Scientist: The target is the CBM6 domain of endo-1,4-beta-xylanase A from Thermoclostridium stercorarium: SIIEAEEYNSTNSSTLQVIGTPNNGRGIGYIENGNTVTYSNIDFGSGATGFSATVATEVNTSIQIRSDSPTGTLLGTLYVSSTGSWNTYQTVSTNISKITGVHDIVLVFSGPVNVDNFIFS

The starting binder is a nanobody, numbered sequentially along its chain: QLQLVESGGGLVQAGGSLRLSCTASGRTYVMGWFRQGPGKEREFVALIFVRSGSTYYADSVKGRFTISRDNAKNTLYLQMNSLKSEDTAVYYCAADQGKGGFSSGYDYWGKGTRVTVSS

Folding the sequences together gives this model.
């Protein structure tokens, strides 16, 4: 199921803000290298092996997907090429190591990217 | 309303250098440079987070352009070295005041300064 990026539980960022996204949506932006954003109590059930995020950015960047803490098991890395504007959203996907049951998920950013939502599959 | 005034554009030979300036009339949260070449869409060049000083660049200018800011003068700079004919464009200063809820990222734009790189 879709996870709304703005419905995070915690962050280390001093610059991150909730932003508007297309179709009267919301997401997160103003993200810097080293920012982390935590989503608690995600139930993966019998397992997820994929990660997709709907993102907009003017820079080439990446998002690490980690379990349970900002230094936890690295499940995978989503590489994001410039989408051409901060308002042009595209869905980008990657495979991740299989994860089952209930976990916190931490996204670790290497640079600015606006995130509308993401999904584990 | 926040006003942004660019200066420093001109004619320069390929391989040369230019320094652009942009003075802001008020406080800013993120500032950046964009450019629009002949017959092209406006494209991102570089940005700086005002508080942290963190900088990020389009791949096409990495290693050749440097964005910086003088906080005391409220002035943004773009040092452009090793210029190429492909860098010919109108360069725009842009700024965001960080008020949240905005989807565009940059709410204020200067009128631009023209850079022509001759071969």

Colleague: All structures and outcomes here are computed predictions, unverified by measurement.

Scientist: The first round gives the binder valine in place of Phe49 and arginine in place of Phe102. Is binding increased, decreased or unchanged?

Colleague: Greatly decreased, by prediction. Phe49 rests against target Thr15, Tyr30, Glu32 and Pro112, while Phe102 only grazes target Ile19 and Gly20. The variant cannot be placed reliably on the target, and this round cannot separate the two edits.

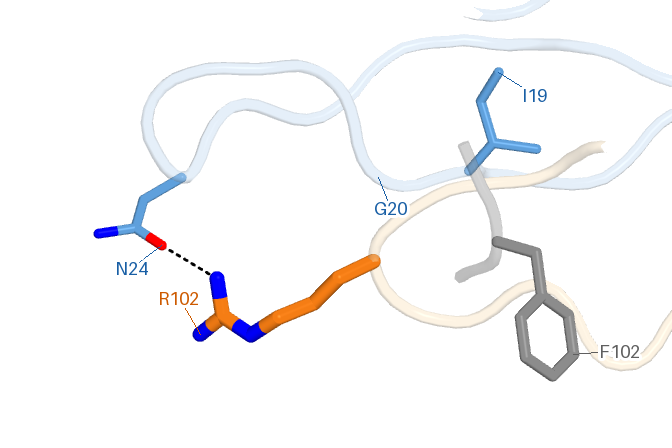
Arginine in place of binder Phe102 near target Ile19, Gly20 and Asn24, with the old binder overlaid on the new pose (old side chain gray, new orange, target blue). In every panel, a dashed line is a polar contact in that particular model; the discussion ignores those that don't recur across predictions.

Scientist: Would leucine in place of Phe102 hurt the binder's grip?

Colleague: No, predicted binding holds about steady. Leu102 makes a backbone-to-backbone hydrogen bond with target Gly20, while binder Tyr106 loses target Trp86. The ring at 102 seems dispensable, but the starting design remains the baseline.

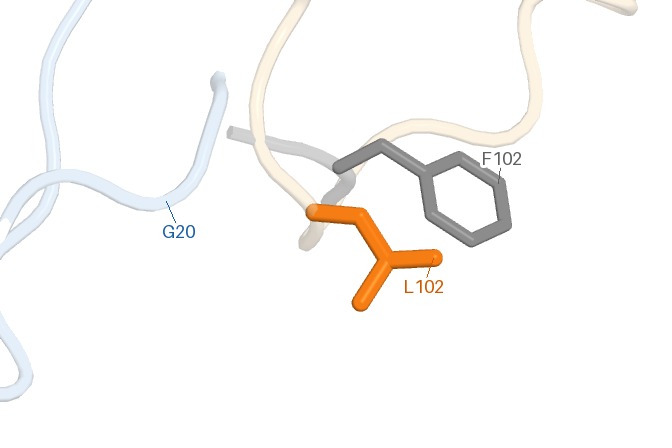
Leucine in place of binder Phe102, beside target Gly20.

Scientist: With valine in place of Phe49 alone, does the binder retain less affinity than the baseline?

Colleague: Yes, far less is predicted, and no dependable binding position emerges. Valine is probably too small to span the surface that the ring covers, including target Tyr30 and Pro112.

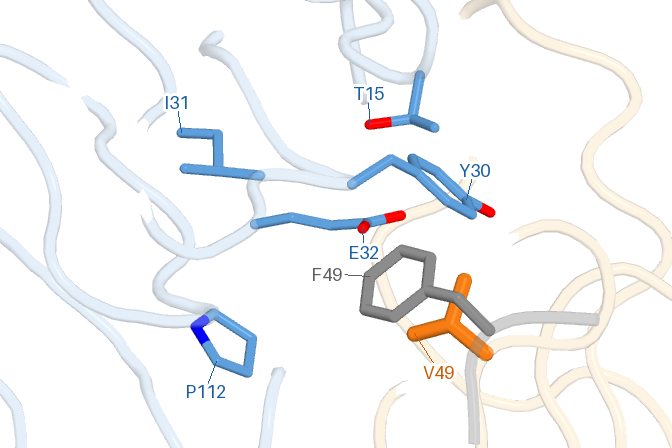
Valine in place of binder Phe49, with target Thr15, Tyr30, Ile31, Glu32 and Pro112.

Scientist: Does it lose affinity with serine in place of Gly101 and glycine in place of Ser104?

Colleague: No, predicted affinity is roughly preserved. Position 101 gives up faint contact with target Val18, Ile19 and Gly20, and 104 loses its backbone hydrogen bond to target Asn87. Binder Phe102 may compensate by reaching target Tyr30 and Trp86. Neither edit is kept.

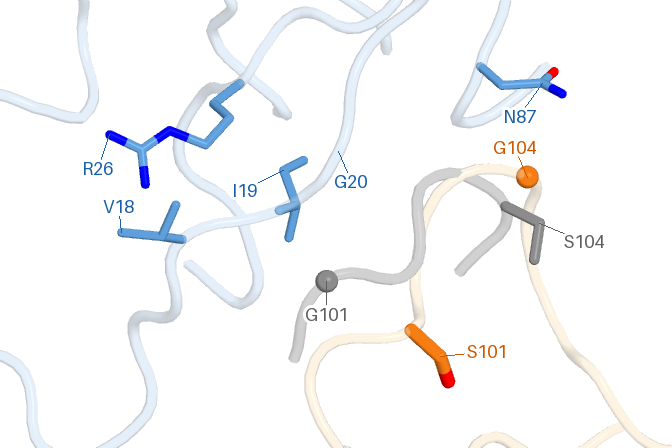
Serine in place of binder Gly101 and glycine in place of Ser104, with target Val18, Ile19, Gly20, Arg26 and Asn87.

Scientist: Is serine in place of Tyr29 an improvement over the baseline?

Colleague: No, it's a predicted step backward. Tyr29 lies against target Thr15 and Tyr30 and hydrogen-bonds to the Thr15 backbone. Serine keeps a hydroxyl but makes no lasting contact, presumably for lack of reach.

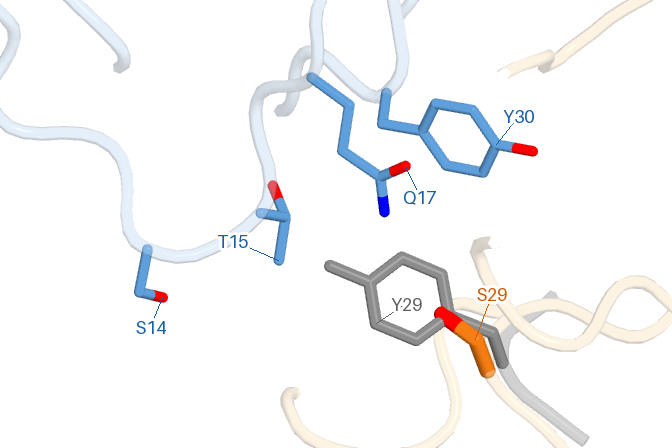
Serine in place of binder Tyr29, with target Ser14, Thr15, Gln17 and Tyr30.

Scientist: What's lysine in place of Phe102 likely to do to binding?

Colleague: Likely diminish it sharply, leaving no trustworthy modelled complex. Phe102's light contacts don't explain that. Since leucine is tolerated, this loop position may need a hydrophobic residue or dislike positive charge.

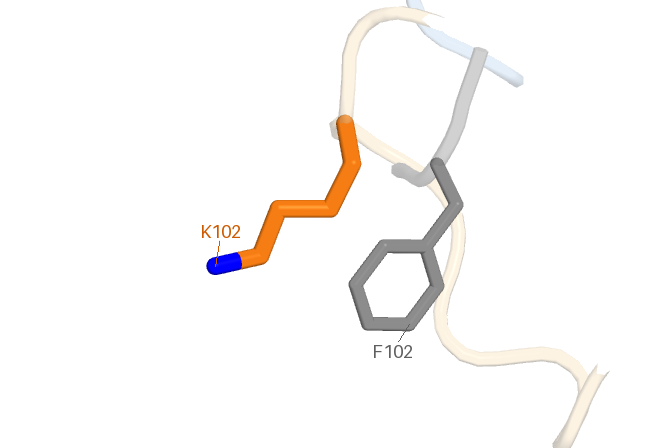
Lysine in place of binder Phe102, with no target residue close enough to draw.

Scientist: How would you classify the effect of lysine in place of Phe49?

Colleague: Predicted binding is greatly decreased, and the binder's placement becomes uncertain. Lysine might in principle pair with target Glu32, but a flexible, charged chain seems a poor substitute for a flat ring against target Tyr30 and Pro112.

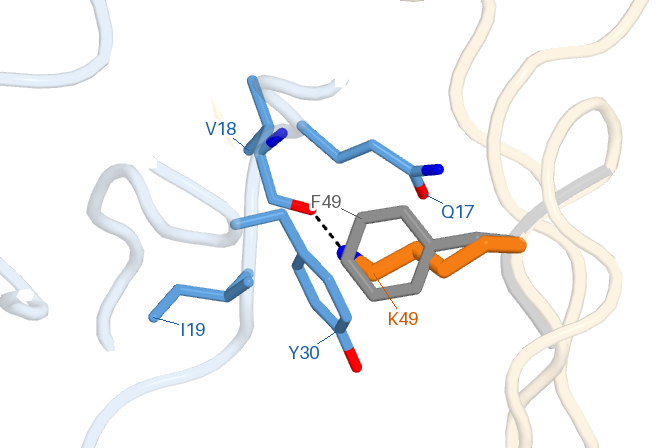
Lysine in place of binder Phe49, old binder overlaid on the new pose, with target Gln17, Val18, Ile19 and Tyr30.

Scientist: Would phenylalanine in place of Leu47 and tyrosine in place of Ser52 hurt the grip?

Colleague: Yes, they are expected to weaken it severely. Leu47 contacts target Trp86 and Ser52 hydrogen-bonds to target Glu32, whereas the variant finds no convincing fit. Either larger ring could crowd the interface.

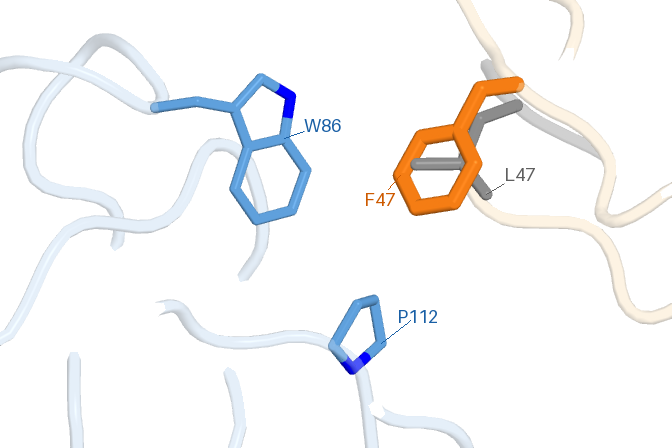
Phenylalanine in place of binder Leu47, with target Trp86 and Pro112.

Scientist: With phenylalanine in place of Gly101, does the binder retain less affinity?

Colleague: No, it is predicted to hold more, and this becomes the baseline. Glycine skims target Val18, Ile19 and Gly20, and phenylalanine only skims Gly20, so the contacts don't explain the gain.

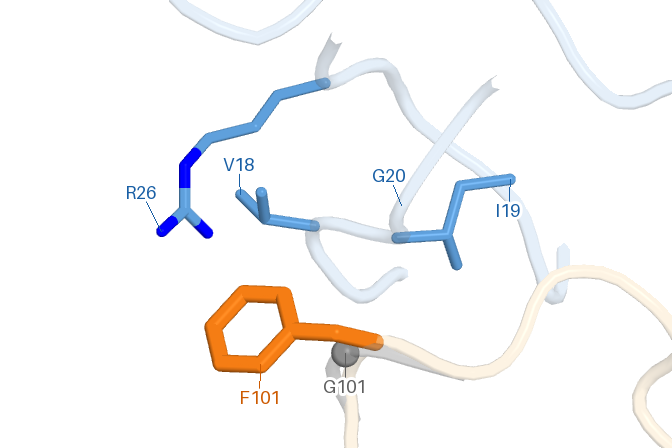
Phenylalanine in place of binder Gly101, with target Val18, Ile19, Gly20 and Arg26.

Scientist: Is affinity lost with alanine in place of Thr55 and glycine in place of Ser103?

Colleague: No, predicted affinity rises, and both edits join the baseline. Position 55 has no stable target contact either way. Ser103 brushes target Trp86 and Asn87, while Gly103 hydrogen-bonds to Asn87 through its backbone. Binder Phe101 now settles against target Tyr30 and Trp86. Glycine may let the loop bend closer, though neither edit is isolated.

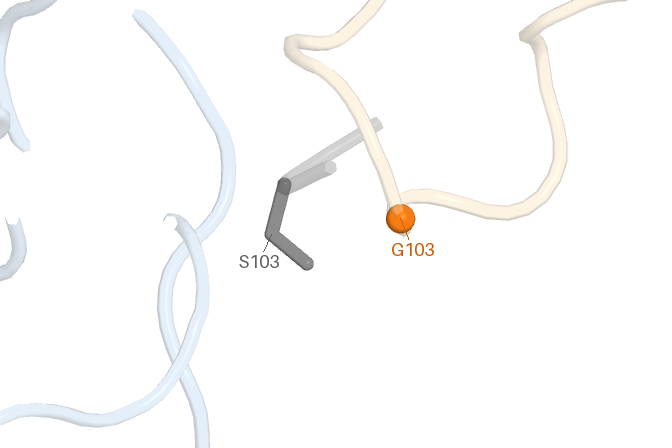
Glycine in place of binder Ser103, old binder overlaid on the new pose, with no target residue close enough to draw.

Scientist: Is threonine in place of Ser52, with serine in place of Phe101, an improvement?

Colleague: No, it's modelled as on par, so the baseline stays. Thr52 keeps the hydrogen bond to target Glu32 and adds packing there. Ser101 trades contacts with target Tyr30 and Trp86 for a backbone hydrogen bond with target Gly20. Gains and losses may cancel.

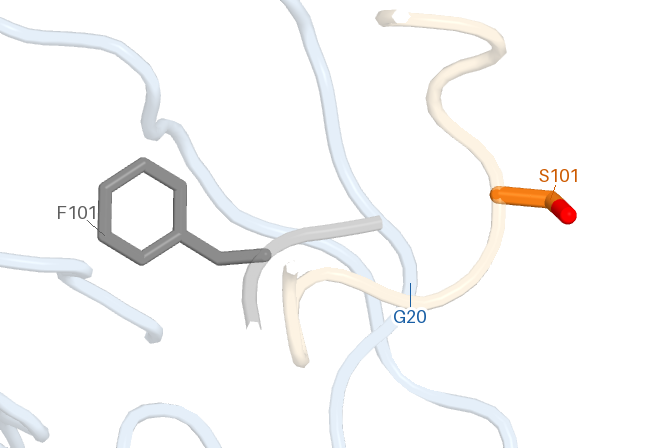
Serine in place of binder Phe101, old binder overlaid on the new pose, with target Gly20.

Scientist: What's glycine in place of Phe101 likely to do?

Colleague: Likely diminish binding. The backbone hydrogen bond to target Tyr30 survives, but the ring's packing against target Tyr30 and Trp86 disappears. Glycine may also loosen the loop, since serine is tolerated without a ring, at least alongside binder Thr52.

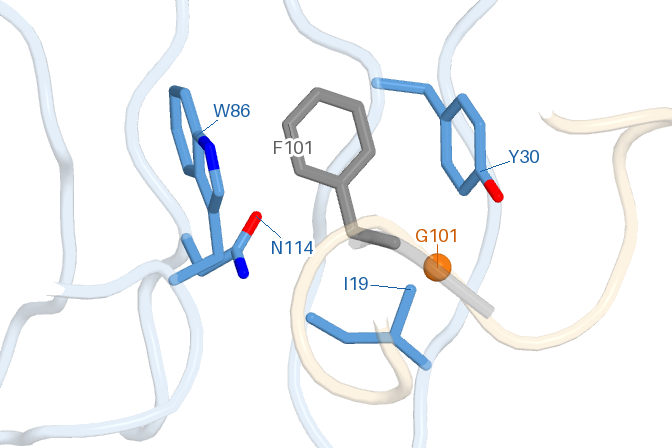
Glycine in place of binder Phe101, with target Ile19, Tyr30, Trp86 and Asn114.

Scientist: With glutamine in place of Ser104, is binding increased, decreased or unchanged?

Colleague: Decreased, in the prediction. Serine hardly reaches target Asn87, while glutamine lies against it and hydrogen-bonds to it. However, binder Phe101 loses its packing with target Tyr30, and binder Phe44 with target Trp86. The new polar contact may not repay those losses.

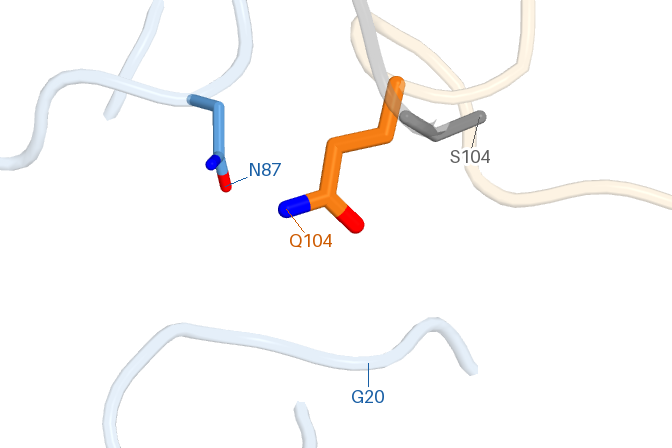
Glutamine in place of binder Ser104, with target Gly20 and Asn87.

Scientist: Would threonine in place of Ser52 and glutamate in place of Asp107 hurt the grip?

Colleague: No, binding is expected to hold steady, and neither is kept. Threonine again preserves the hydrogen bond to target Glu32, suggesting that either small hydroxyl residue serves. Position 107 has no persistent target contact before or after.

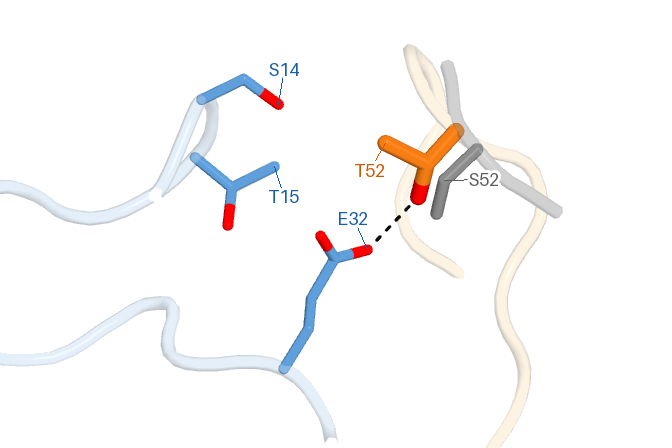
Threonine in place of binder Ser52, with target Ser14, Thr15 and Glu32.

Scientist: Does tyrosine in place of Asp96 leave less affinity than the baseline?

Colleague: Yes, far less is predicted. Both residues touch target Tyr30, but only aspartate hydrogen-bonds to it, and a carboxylate is a good partner for a tyrosine hydroxyl. Binder Tyr29 also loses its packing against Tyr30 and its hydrogen bonds to target Thr15 and Gln17, perhaps displaced by the added bulk.

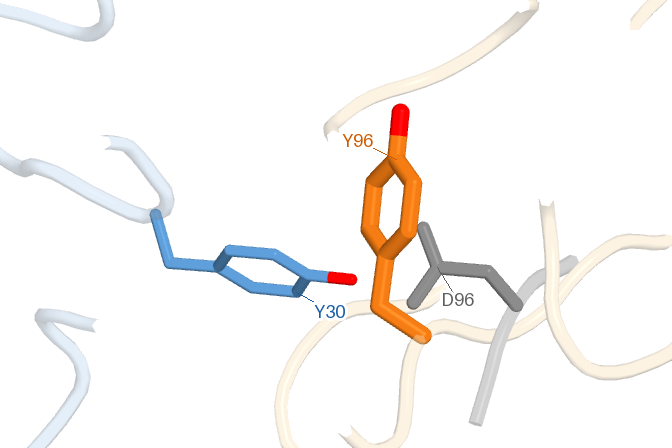
Tyrosine in place of binder Asp96, with target Tyr30.

Scientist: Does the binder lose affinity with methionine in place of Leu47 and tryptophan in place of Asp96?

Colleague: Yes, the predicted loss is large. Met47 keeps target Trp86 and adds Pro112. Trp96 leans on target Gln17 and Tyr30 without aspartate's hydrogen bond, and binder Tyr29 is disturbed again. The resemblance to the previous round points to position 96, though methionine could contribute.

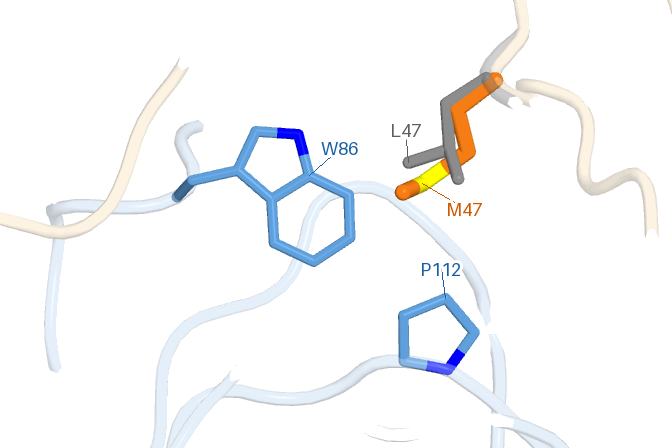
Methionine in place of binder Leu47, with target Trp86 and Pro112.

Scientist: Is isoleucine in place of Ser104 an improvement?

Colleague: Yes, a slight predicted improvement, and it enters the baseline. Where serine grazes target Asn87, isoleucine nestles against target Tyr30 and Trp86. A hydrophobic chain plausibly suits those rings, while binder Tyr29's lost hydrogen bonds may limit the gain.

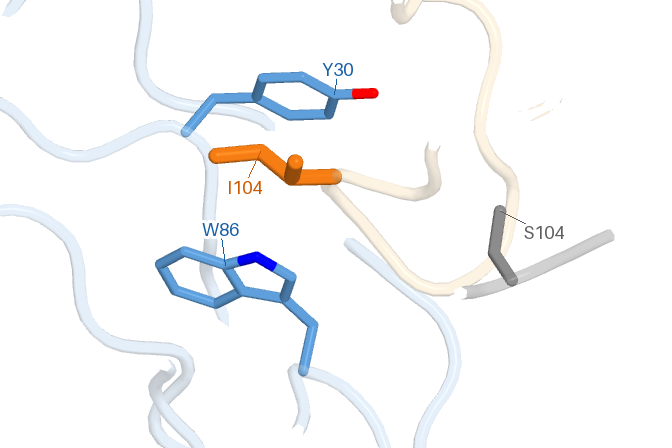
Isoleucine in place of binder Ser104, old binder overlaid on the new pose, with target Tyr30 and Trp86.

Scientist: What's tyrosine in place of Ile104 likely to do to binding?

Colleague: Likely very little, so isoleucine stays. Tyrosine covers the same two rings, reaches target Asn114 and adds a backbone hydrogen bond to target Tyr30. Binder Leu47 and Phe49 lose target Pro112, possibly offsetting that.

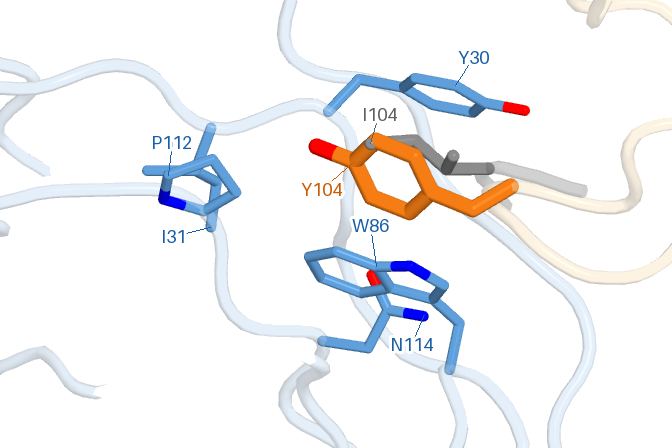
Tyrosine in place of binder Ile104, with target Tyr30, Ile31, Trp86, Pro112 and Asn114.

Scientist: How would you classify methionine in place of Ile104?

Colleague: Predicted binding is essentially unchanged, and the baseline stands. Methionine also lies against target Tyr30 and Trp86, adding a backbone hydrogen bond to Tyr30. Covering those rings seems to matter more than exact shape.

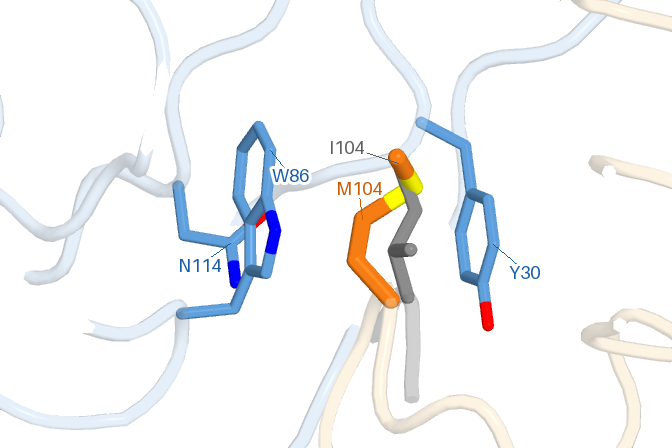
Methionine in place of binder Ile104, with target Tyr30, Trp86 and Asn114.

Scientist: Which design is best overall?

Colleague: The one with alanine in place of Thr55, phenylalanine in place of Gly101, glycine in place of Ser103 and isoleucine in place of Ser104. It is predicted to bind far better than the start, with a confidently modelled interface: QLQLVESGGGLVQAGGSLRLSCTASGRTYVMGWFRQGPGKEREFVALIFVRSGSAYYADSVKGRFTISRDNAKNTLYLQMNSLKSEDTAVYYCAADQGKGFFGIGYDYWGKGTRVTVSS

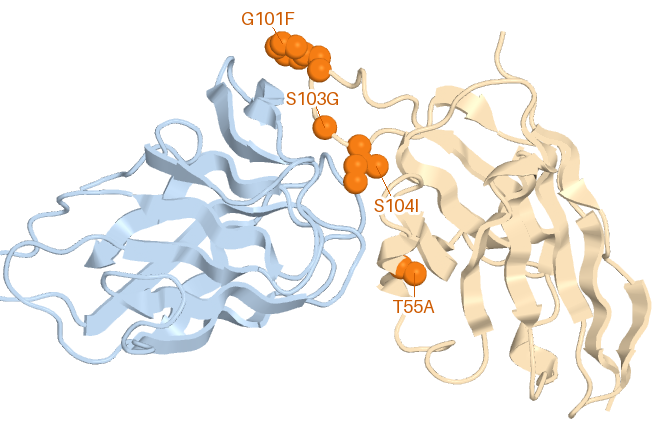
The whole final complex, target pale blue and binder pale orange, with side chains that differ from the start as orange spheres.

Scientist: What does this target want from a binder?

Colleague: The predictions favor surrounding target Tyr30 and Trp86. On the binder, that means aromatic rings at 29 and 49, a hydrogen-bonding aspartate at 96, leucine retained at 47 and, more modestly, a hydrophobic side chain at 104. Serine or threonine at 52 suits target Glu32.

They also favor phenylalanine over glycine at binder 101 and a hydrophobic residue at 102, both of which end up against target Gly20. Binder Gly103 offers target Tyr30 a backbone hydrogen bond, though its benefit is never separated from that of Ala55.

They disfavor valine or lysine at 49, serine at 29, positive charge at 102, bulky rings at 96 or at 47 and 52 together, and glutamine at 104.